Side-chain preferences of a nanobody against a guanylate cyclase-related protein

A single histidine lies between a hydrophobic helical surface and a cluster of charged residues at the site considered here. The target is a guanylate cyclase-related protein from Archangiaceae, possibly one domain of it, and the binder is a nanobody. All structures and binding outcomes are computational estimates, and none has been measured. Numbering is sequential along each chain.

Target sequence: MRTSPLTPPPLAVEPMTRAILFEGLFVHGLPRNERFEAEMREAGFDRDDLLPQYPLKLFRQCLDIACKHFYPGLTVEEGRRRLGQQFVQGFGQTVLGRVVSVSVPLLGPARFLKKFPEHLRFDSSPIVVNAVQVSERQFRMEFRTGVGLSPYFLCGLLEEALRMARVTPVIRVAPTSPISFDLHITW

Starting nanobody: EVQLQASGGGFVQPGGSLRLSCAASGSTFDVYVVGWFRQAPGKEREFVSAISGDPEGRSYYADSVKGRFTISRDNSKNTVYLQMNSLRAEDTATYYCAPLEFLWRLGEPVYWGQGTQVTVSS

This is the structural model for those sequences.
């Protein structure tokens, strides 16, 4: 099904994200590949013509396209985890990402995790993310969204970010419903 | 929301010194990590230095300023300072300070404030 530029925007419940989420991974985190880029354009993302915002649902679709082209021998979970790690590396090439690479070591793992939900605040619909500190070196991140975020992408992202804080995390995914999950983080 | 204001810029000759100040307006200084950034005309904004709120005050410096700039923090005055010594023409830029734990929101624009101009010229 093709969406027209003249189609009214989705109702206010559809979460949107800024281009920087896409840019970090799909522009800076992965190499150029003509077939990949063509399929991405067909899905609605053109790395050479960034829109100010995109639906989070599109981000999930783009992750699947990227896994197909760059990690065809991995499971979906493993591929998405790799993409989360690549996002952090690509994001680090942006001005904002270089700031993050300095701030995460200075915050340390616990303060970083407490602040992480603020990074997922979105204009059109808040995704509910809670950071619960279980012990000095143990967090539970509770995601009650029902949309576009991949738990395994988030695992890869958080693993790489926490390595910047100089710890080696272990992150386990615990589904809580078809549309929600927890990440159990220890280090 | 914590807003930080940079001040103390000016004109200085090469080899000179300036001290910049970064202060929170209207509220308790409840920011754990504060960073300094700069932007020269026609260039991307770059990281300069950052300091944590730990009692021991861990700090970071970009390689280009290491040994010449010193960041410090006075929580009693709610102020972070950047002492800039041995200034060079390449240090000419608008300098900004910002709370680092809030700077990297994926869904909201980063607010940098107005900054303070530093000009190093003979």
């Amino acid at each position: 099904m093709r969406t027209s530029p003249l189609t009214p925007p989705p109702l206010a419940v559809e979460p949107m994200t800024r281009a920087i989420l896409f840019e970090g991974l799909f522009v800076h985190g992965l190499p150029r590949n003509e077939r990949f880029e063509a399929e991405m354009r067909e899905a609605g993302f053109d790395r050479d013509d960034l829109l100010p915002q995109y639906p989070l649902k599109l981000f999930r679709q783009c992750l699947d396209i990227a896994c197909k082209h760059f990690y065809p021998g991995l499971t979906v979970e493993e591929g998405r985890r790799r993409l989360g790690q690549q996002f952090v590396q690509g994001f680090g090439q942006t001005v904002l990402g270089r700031v993050v690479s300095v701030s995460v070591p200075l915050l340390g793992p616990a303060r970083f995790l407490k602040k992480f939900p603020e990074h997922l605040r979105f204009d059109s619909s808040p995704i509910v993310v809670n950071a619960v500190q279980v012990s000095e070196r143990q967090f539970r991140m509770e995601f009650r969204t029902g949309v576009g975020l991949s738990p395994y992408f988030l695992c890869g992202l958080l693993e790489e970010a926490l390595r910047m804080a100089r710890v080696t995390p272990v992150i386990r995914v615990a589904p809580t419903s078809p549309i929600s999950f927890d990440l159990h983080i220890t280090w | 929301e914590v807003q930080l204001q940079a001040s103390g810029g000016g004109f200085v000759q090469p080899g000179g010194s300036l001290r910049l100040s970064c202060a929170a307006s209207g509220s308790t200084f409840d920011v754990y990590v504060v960073g300094w950034f700069r932007q020269a005309p026609g260039k991307e904004r770059e990281f300069v230095s950052a300091i944590s709120g730990d009692p021991e005050g861990r700090s970071y410096y970009a390689d280009s300023v290491k040994g010449r700039f010193t960041i410090s923090r006075d929580n009693s005055k709610n102020t972070v300072y950047l002492q800039m010594n041995s200034l060079r023409a390449e240090d000419t830029a608008t300098y900004y300070c910002a709370p680092l734990e809030f700077l990297w929101r994926l869904g909201e624009p980063v607010y940098w404030g107005q900054g303070t101009q530093v000009t190093v010229s003979s």

Each trial is compared with the reference, the best design up to that point, which is initially the starting nanobody.

The first trial puts proline in place of Arg58 in CDR2 and phenylalanine in place of Trp104 in CDR3. The arginine hydrogen-bonds to the backbone of target Pro105 and Leu106, while the tryptophan packs against target Leu96, Val100, Phe112 and His119. The calculation disfavors the pair and yields no reliable pose. Proline cannot donate those hydrogen bonds, but either mutation could be responsible.

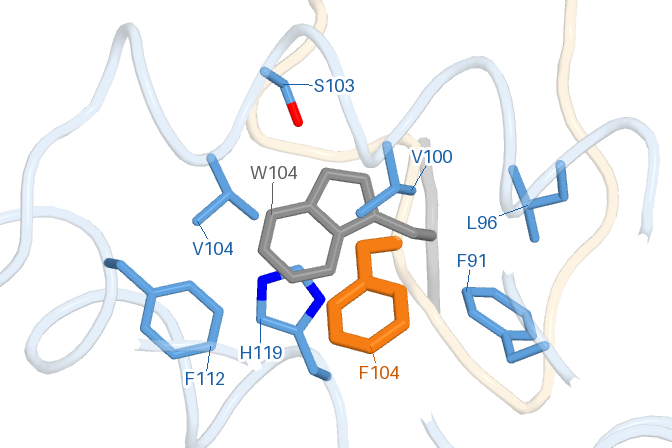
Phenylalanine in place of Trp104 near target Leu96, Val100 and His119, with the old side chain gray, the new one orange and target residues blue. Dashes in these pictures mark polar contacts in a single prediction; the text counts only contacts that most of the models share.

Next comes leucine in place of Trp104 alone, at the same largely hydrophobic patch. The calculation is indifferent, and the reference stays. Leucine contacts target Phe91, Val100 and His119, although binder Ser52 and Gly107 each lose an interaction. An aromatic ring appears dispensable here.

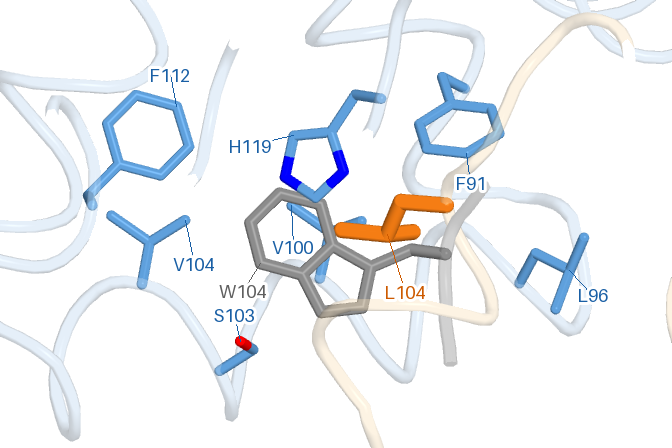
Leucine in place of Trp104, with target Phe91, Val100 and His119.

Another trial combines alanine in place of Glu101 with glycine in place of Arg105, both in CDR3. The glutamate rests on target Leu107, and the arginine lies near the like charge of target Arg121. This variant is disfavored and cannot be placed confidently. Lost packing or a looser loop may outweigh any relief of repulsion.

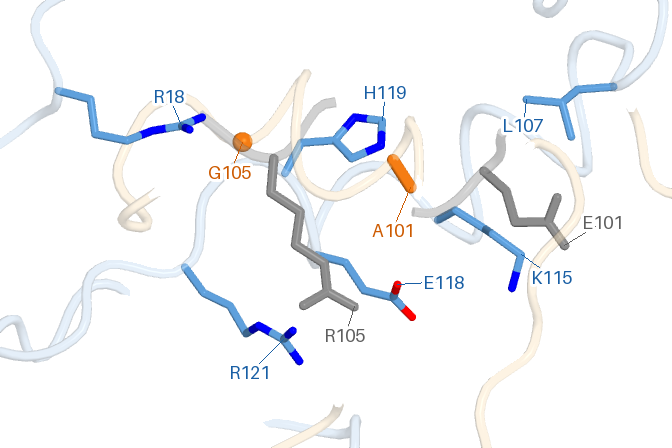
Alanine in place of Glu101 and glycine in place of Arg105, with target Leu107, Lys115 and Arg121.

Valine in place of Leu103 is then paired with histidine in place of Leu106. The first CDR3 leucine touches target Val99; the second touches target Ile20 and Phe91 and forms a backbone hydrogen bond with target His119. The pair is disfavored, with no dependable pose. A shorter side chain and a more polar one may both suit these oily surfaces less well.

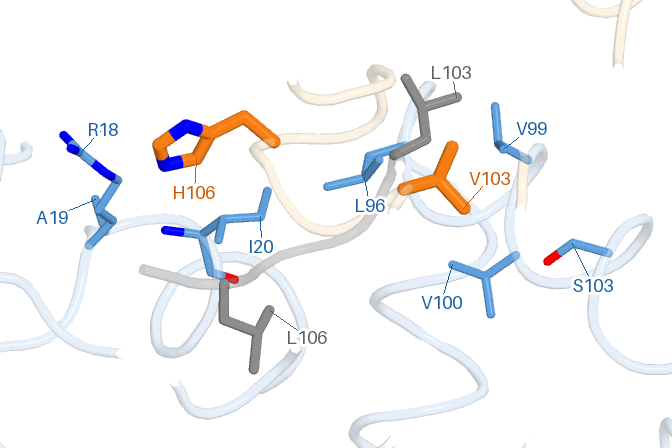
Valine in place of Leu103 and histidine in place of Leu106, overlaid on the earlier pose with target Ile20 and Val99.

The following trial has serine in place of Tyr32 in CDR1 and leucine in place of Gly107 in CDR3. The tyrosine lies against target Leu107 and Arg111, hydrogen-bonding to the latter, and the glycine backbone bonds to target Arg18. The calculation disfavors this design and leaves its placement uncertain. Losing the ring or crowding the glycine's position could account for that.

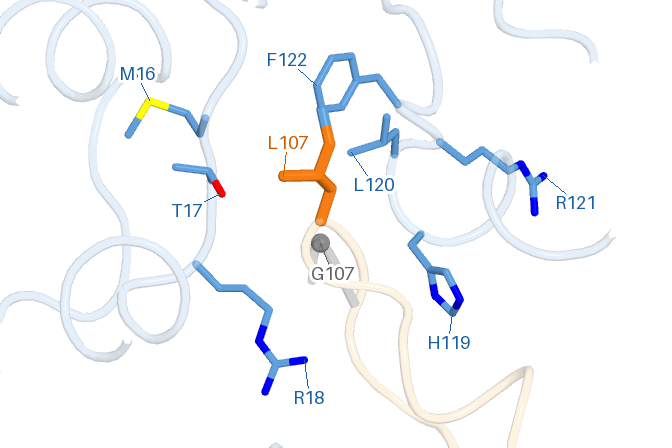
Leucine in place of Gly107, with target Arg18 and Arg121.

Glutamate in place of Tyr32 accompanies tyrosine in place of Glu101, exchanging two residues that both touch target Leu107. The exchange is disfavored and gives no trustworthy complex. An acid might attract target Arg111, but it probably covers the leucine poorly, and the new ring may crowd CDR3.

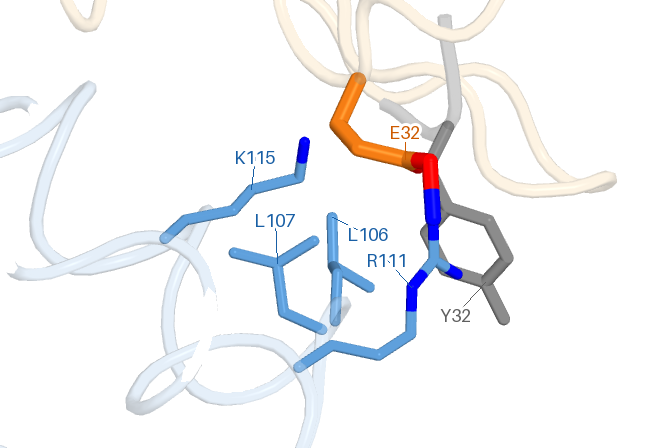
Glutamate in place of Tyr32, with target Leu107 and Arg111.

Tyrosine in place of Leu106 alters only the binder residue that meets target Ile20 and Phe91. It is disfavored by the calculation, again without a reliable pose. As with histidine, a rigid, polar ring may fit this recess less well than leucine.

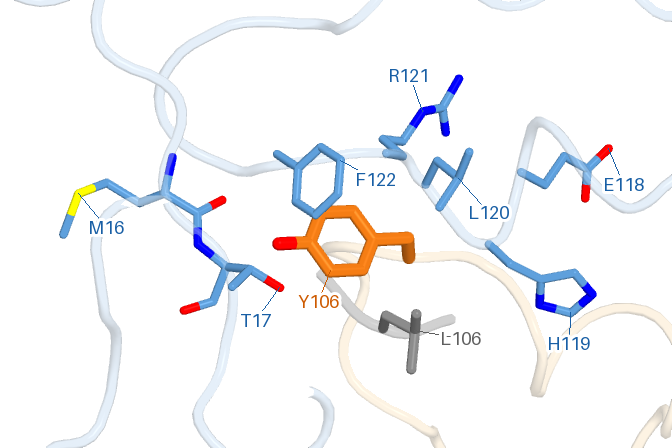
Tyrosine in place of Leu106, overlaid on the earlier pose with target His119 and Phe122.

Phenylalanine in place of Tyr32 removes just the hydroxyl from the ring lying on target Leu107 and Arg111. The calculation favors this mutation, which enters the reference. Both packing contacts survive without the hydrogen bond, suggesting that the ring does the useful work and that the hydroxyl may cost more to desolvate than it returns.

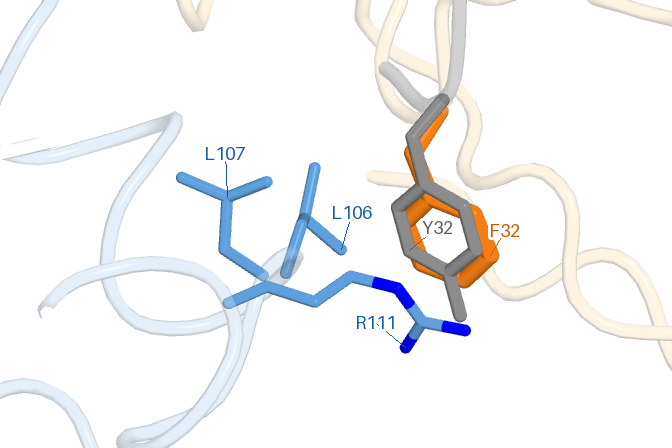
Phenylalanine in place of Tyr32, with target Leu107 and Arg111.

Serine in place of Phe32 is tried with glycine in place of Ala50. The ring covers target Leu107 and Arg111, whereas the CDR2 alanine only grazes target Val102 and Leu106. The variant is strongly disfavored and has no convincing pose. Loss of the ring is a plausible cause, though glycine could also weaken the strand.

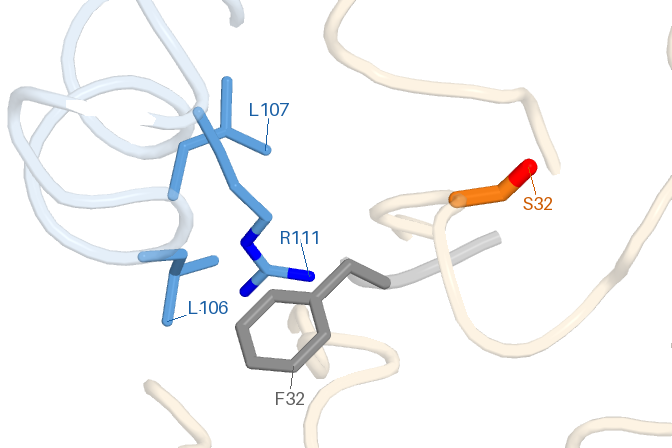
Serine in place of Phe32, with target Leu107 and Arg111.

Two CDR3 neighbors change next, with aspartate in place of Glu101 and histidine in place of Phe102. The old residues pack on target Leu107 and Lys115, respectively. Strongly favored by the calculation, the pair is carried forward. Aspartate touches both target residues, and histidine hydrogen-bonds to the lysine. Nearby packing shifts, with binder Val33 gaining target Ser103 as binder Leu100 and Trp104 lose contacts there. Better polar partnering of the lysine probably helps, although the two contributions cannot be separated.

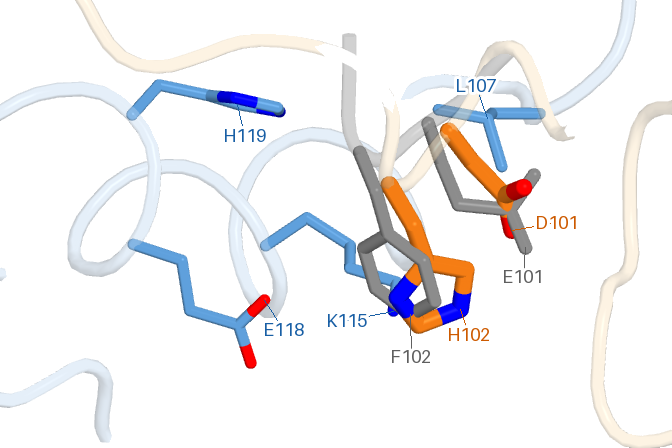
Aspartate in place of Glu101 and histidine in place of Phe102, with target Leu107, Lys115 and Glu118.

Tyrosine in place of Phe32, the ring on target Leu107 and Arg111, is now combined with arginine in place of Pro109, a CDR3 residue that brushes target Arg18. The calculation strongly disfavors the combination and finds no secure pose. Besides restoring the hydroxyl, it removes a backbone constraint and may bring two positive charges together.

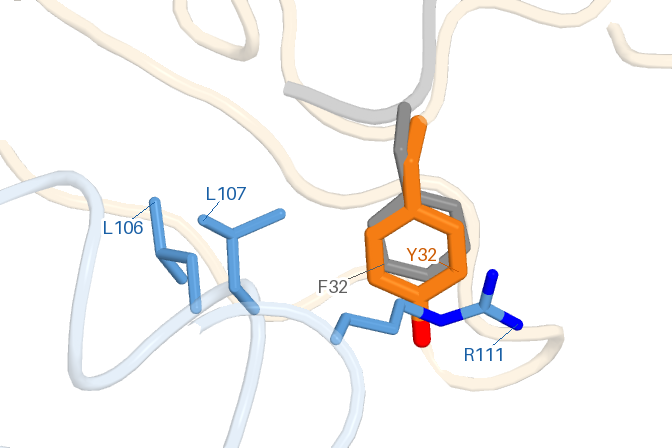
Tyrosine in place of Phe32, with target Leu107 and Arg111.

Tyrosine in place of Phe32 appears again, with alanine in place of Ser59, a CDR2 residue in marginal contact with target Leu106. This design is disfavored. The ring keeps its two partners, alanine makes no lasting contact, and binder Trp104 loses target Leu96. The result agrees with a preference for phenylalanine, without isolating it.

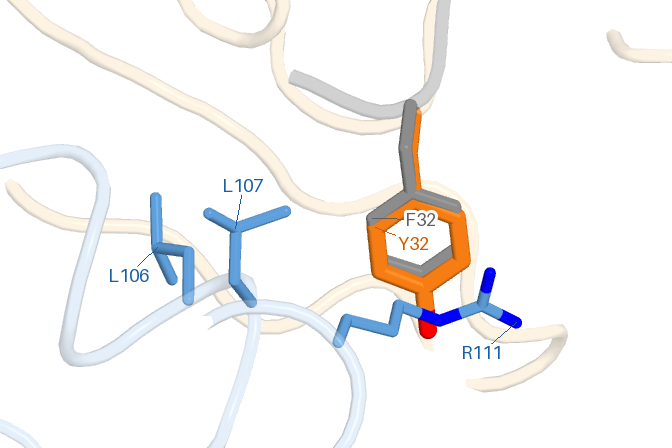
Tyrosine in place of Phe32, beside target Leu106, Leu107 and Arg111.

A further trial places threonine in place of Arg105 and proline in place of Val110 in CDR3. The arginine presses against target Arg121 despite their like charges, and the valine touches target Leu96. The calculation favors the pair, which joins the reference. Both new residues keep those partners. Binder His102 gains a hydrogen bond to target Glu118, binder Leu106 gains a backbone bond to target Arg18, and target Phe91 now meets binder Trp104 instead of Leu106. Reduced repulsion and a stiffer loop may both contribute.

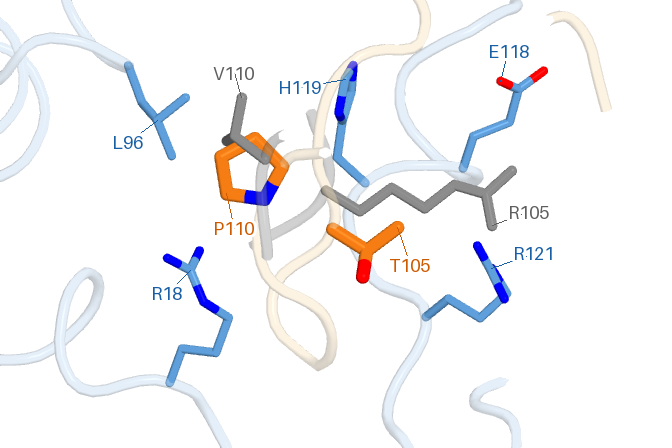
Threonine in place of Arg105 and proline in place of Val110, with target Leu96 and Arg121.

Isoleucine in place of Phe32 then accompanies tyrosine in place of Glu108. The ring rests on target Leu107 and Arg111, and the CDR3 glutamate forms a salt bridge with target Arg121. The variant is strongly disfavored, and its pose is uncertain. It gives up both a flat packing surface and a charge pair, and either loss could matter.

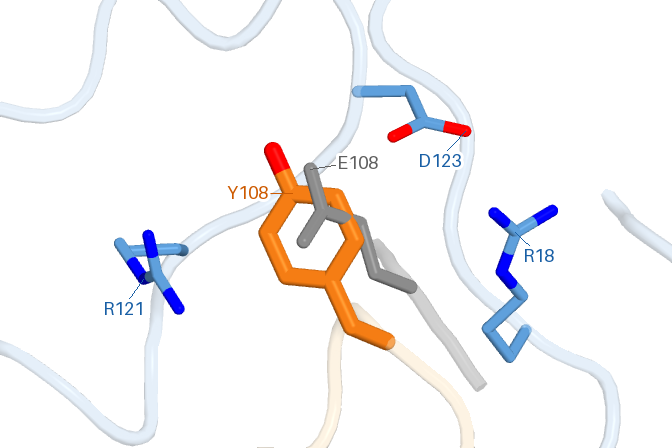
Tyrosine in place of Glu108, with target Arg18, Arg121 and Asp123.

Leucine in place of Val33 enlarges a CDR1 side chain set against target Ser103, Leu106 and Leu107. The calculation strongly disfavors it. Leucine retains all three contacts, but binder Ser52 and Leu100 lose packing, and binder Asp101 loses its salt bridge to target Lys115. The extra bulk seems to disturb its neighbors.

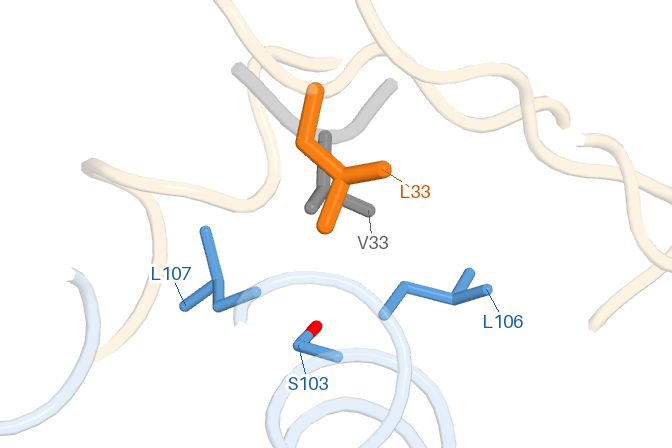
Leucine in place of Val33, with target Ser103, Leu106 and Leu107.

Tyrosine in place of Phe32 and arginine in place of Pro109 return on the current reference, where the ring keeps its usual partners and the proline packs on target Arg18. The pair is strongly disfavored here too. Tyrosine hydrogen-bonds to target Arg111, but the new arginine lies close to target Arg18, and binder Val33 and Thr105 each lose a contact. Repulsion is a likely contributor.

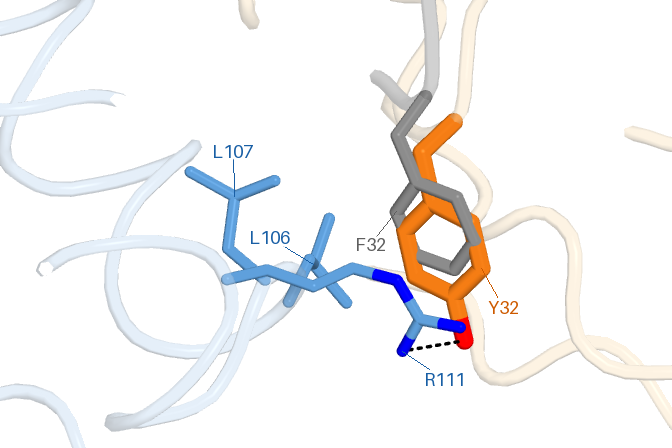
Tyrosine in place of Phe32, shown with target Leu107 and Arg111.

Glutamate in place of Leu103 introduces a charge where CDR3 touches target Val99. It is strongly disfavored, and no credible pose emerges. Burying a carboxylate against a nonpolar helix face is probably costly.

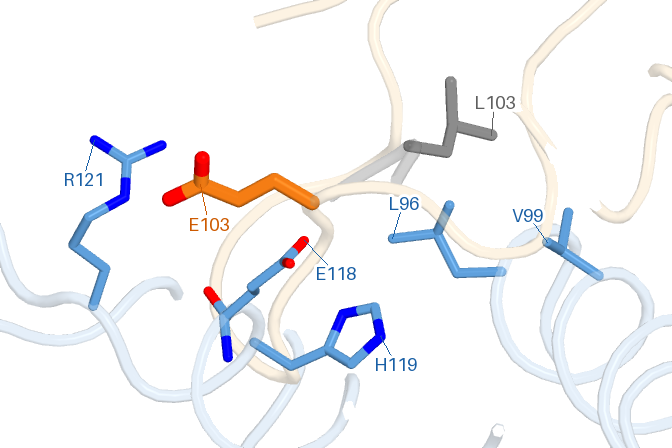
Glutamate in place of Leu103, overlaid on the earlier pose with target Leu96 and Val99.

Leucine in place of Pro110 changes a CDR3 residue resting on target Leu96. The calculation strongly disfavors this mutation. The local contact persists, yet binder Asp101 loses its packing on target Lys115, and binder His102 loses its hydrogen bonds to target Lys115 and Glu118. Since valine served earlier, the position may need a compact residue that restricts the loop.

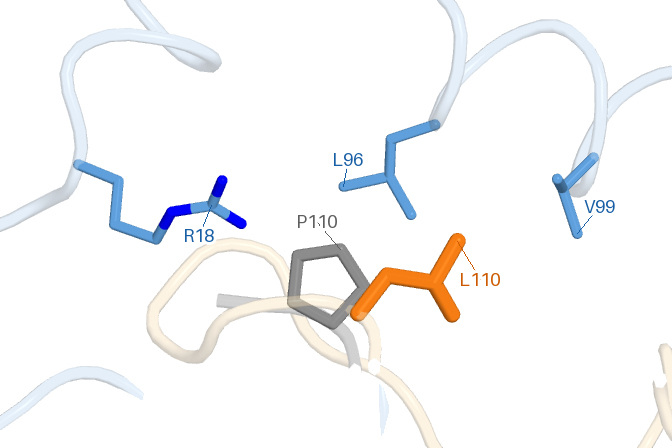
Leucine in place of Pro110, with target Arg18, Leu96 and Val99.

The best design overall carries five mutations, to Phe32, Asp101, His102, Thr105 and Pro110. It is strongly favored over the starting nanobody, and its interface is predicted with confidence.

Final nanobody: EVQLQASGGGFVQPGGSLRLSCAASGSTFDVFVVGWFRQAPGKEREFVSAISGDPEGRSYYADSVKGRFTISRDNSKNTVYLQMNSLRAEDTATYYCAPLDHLWTLGEPPYWGQGTQVTVSS

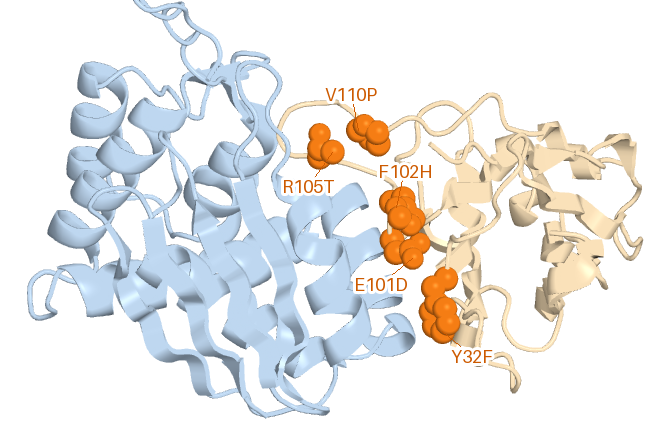
The whole final complex, with the target pale blue, the binder pale orange and side chains that differ from the start as orange spheres.

Against the target's hydrophobic helices, the predictions favor closely fitted nonpolar side chains: phenylalanine at binder position 32 on target Leu107 and Arg111, valine at 33, leucine at 103 on target Val99, and proline at 110 on target Leu96. Binder position 104 accepts tryptophan or leucine beside target His119, while position 106 does best as leucine, with its backbone bonded to the target. At the charged margin, the predictions favor designs with Asp101 and His102 facing target Lys115 and Glu118, and with neutral Thr105 and acidic Glu108 beside target Arg121, though these were never varied singly. They argue against extra bulk at binder positions 33 and 110, polar rings at 106, an acid at 103 and, less certainly, positive charge near target Arg18 and Arg121.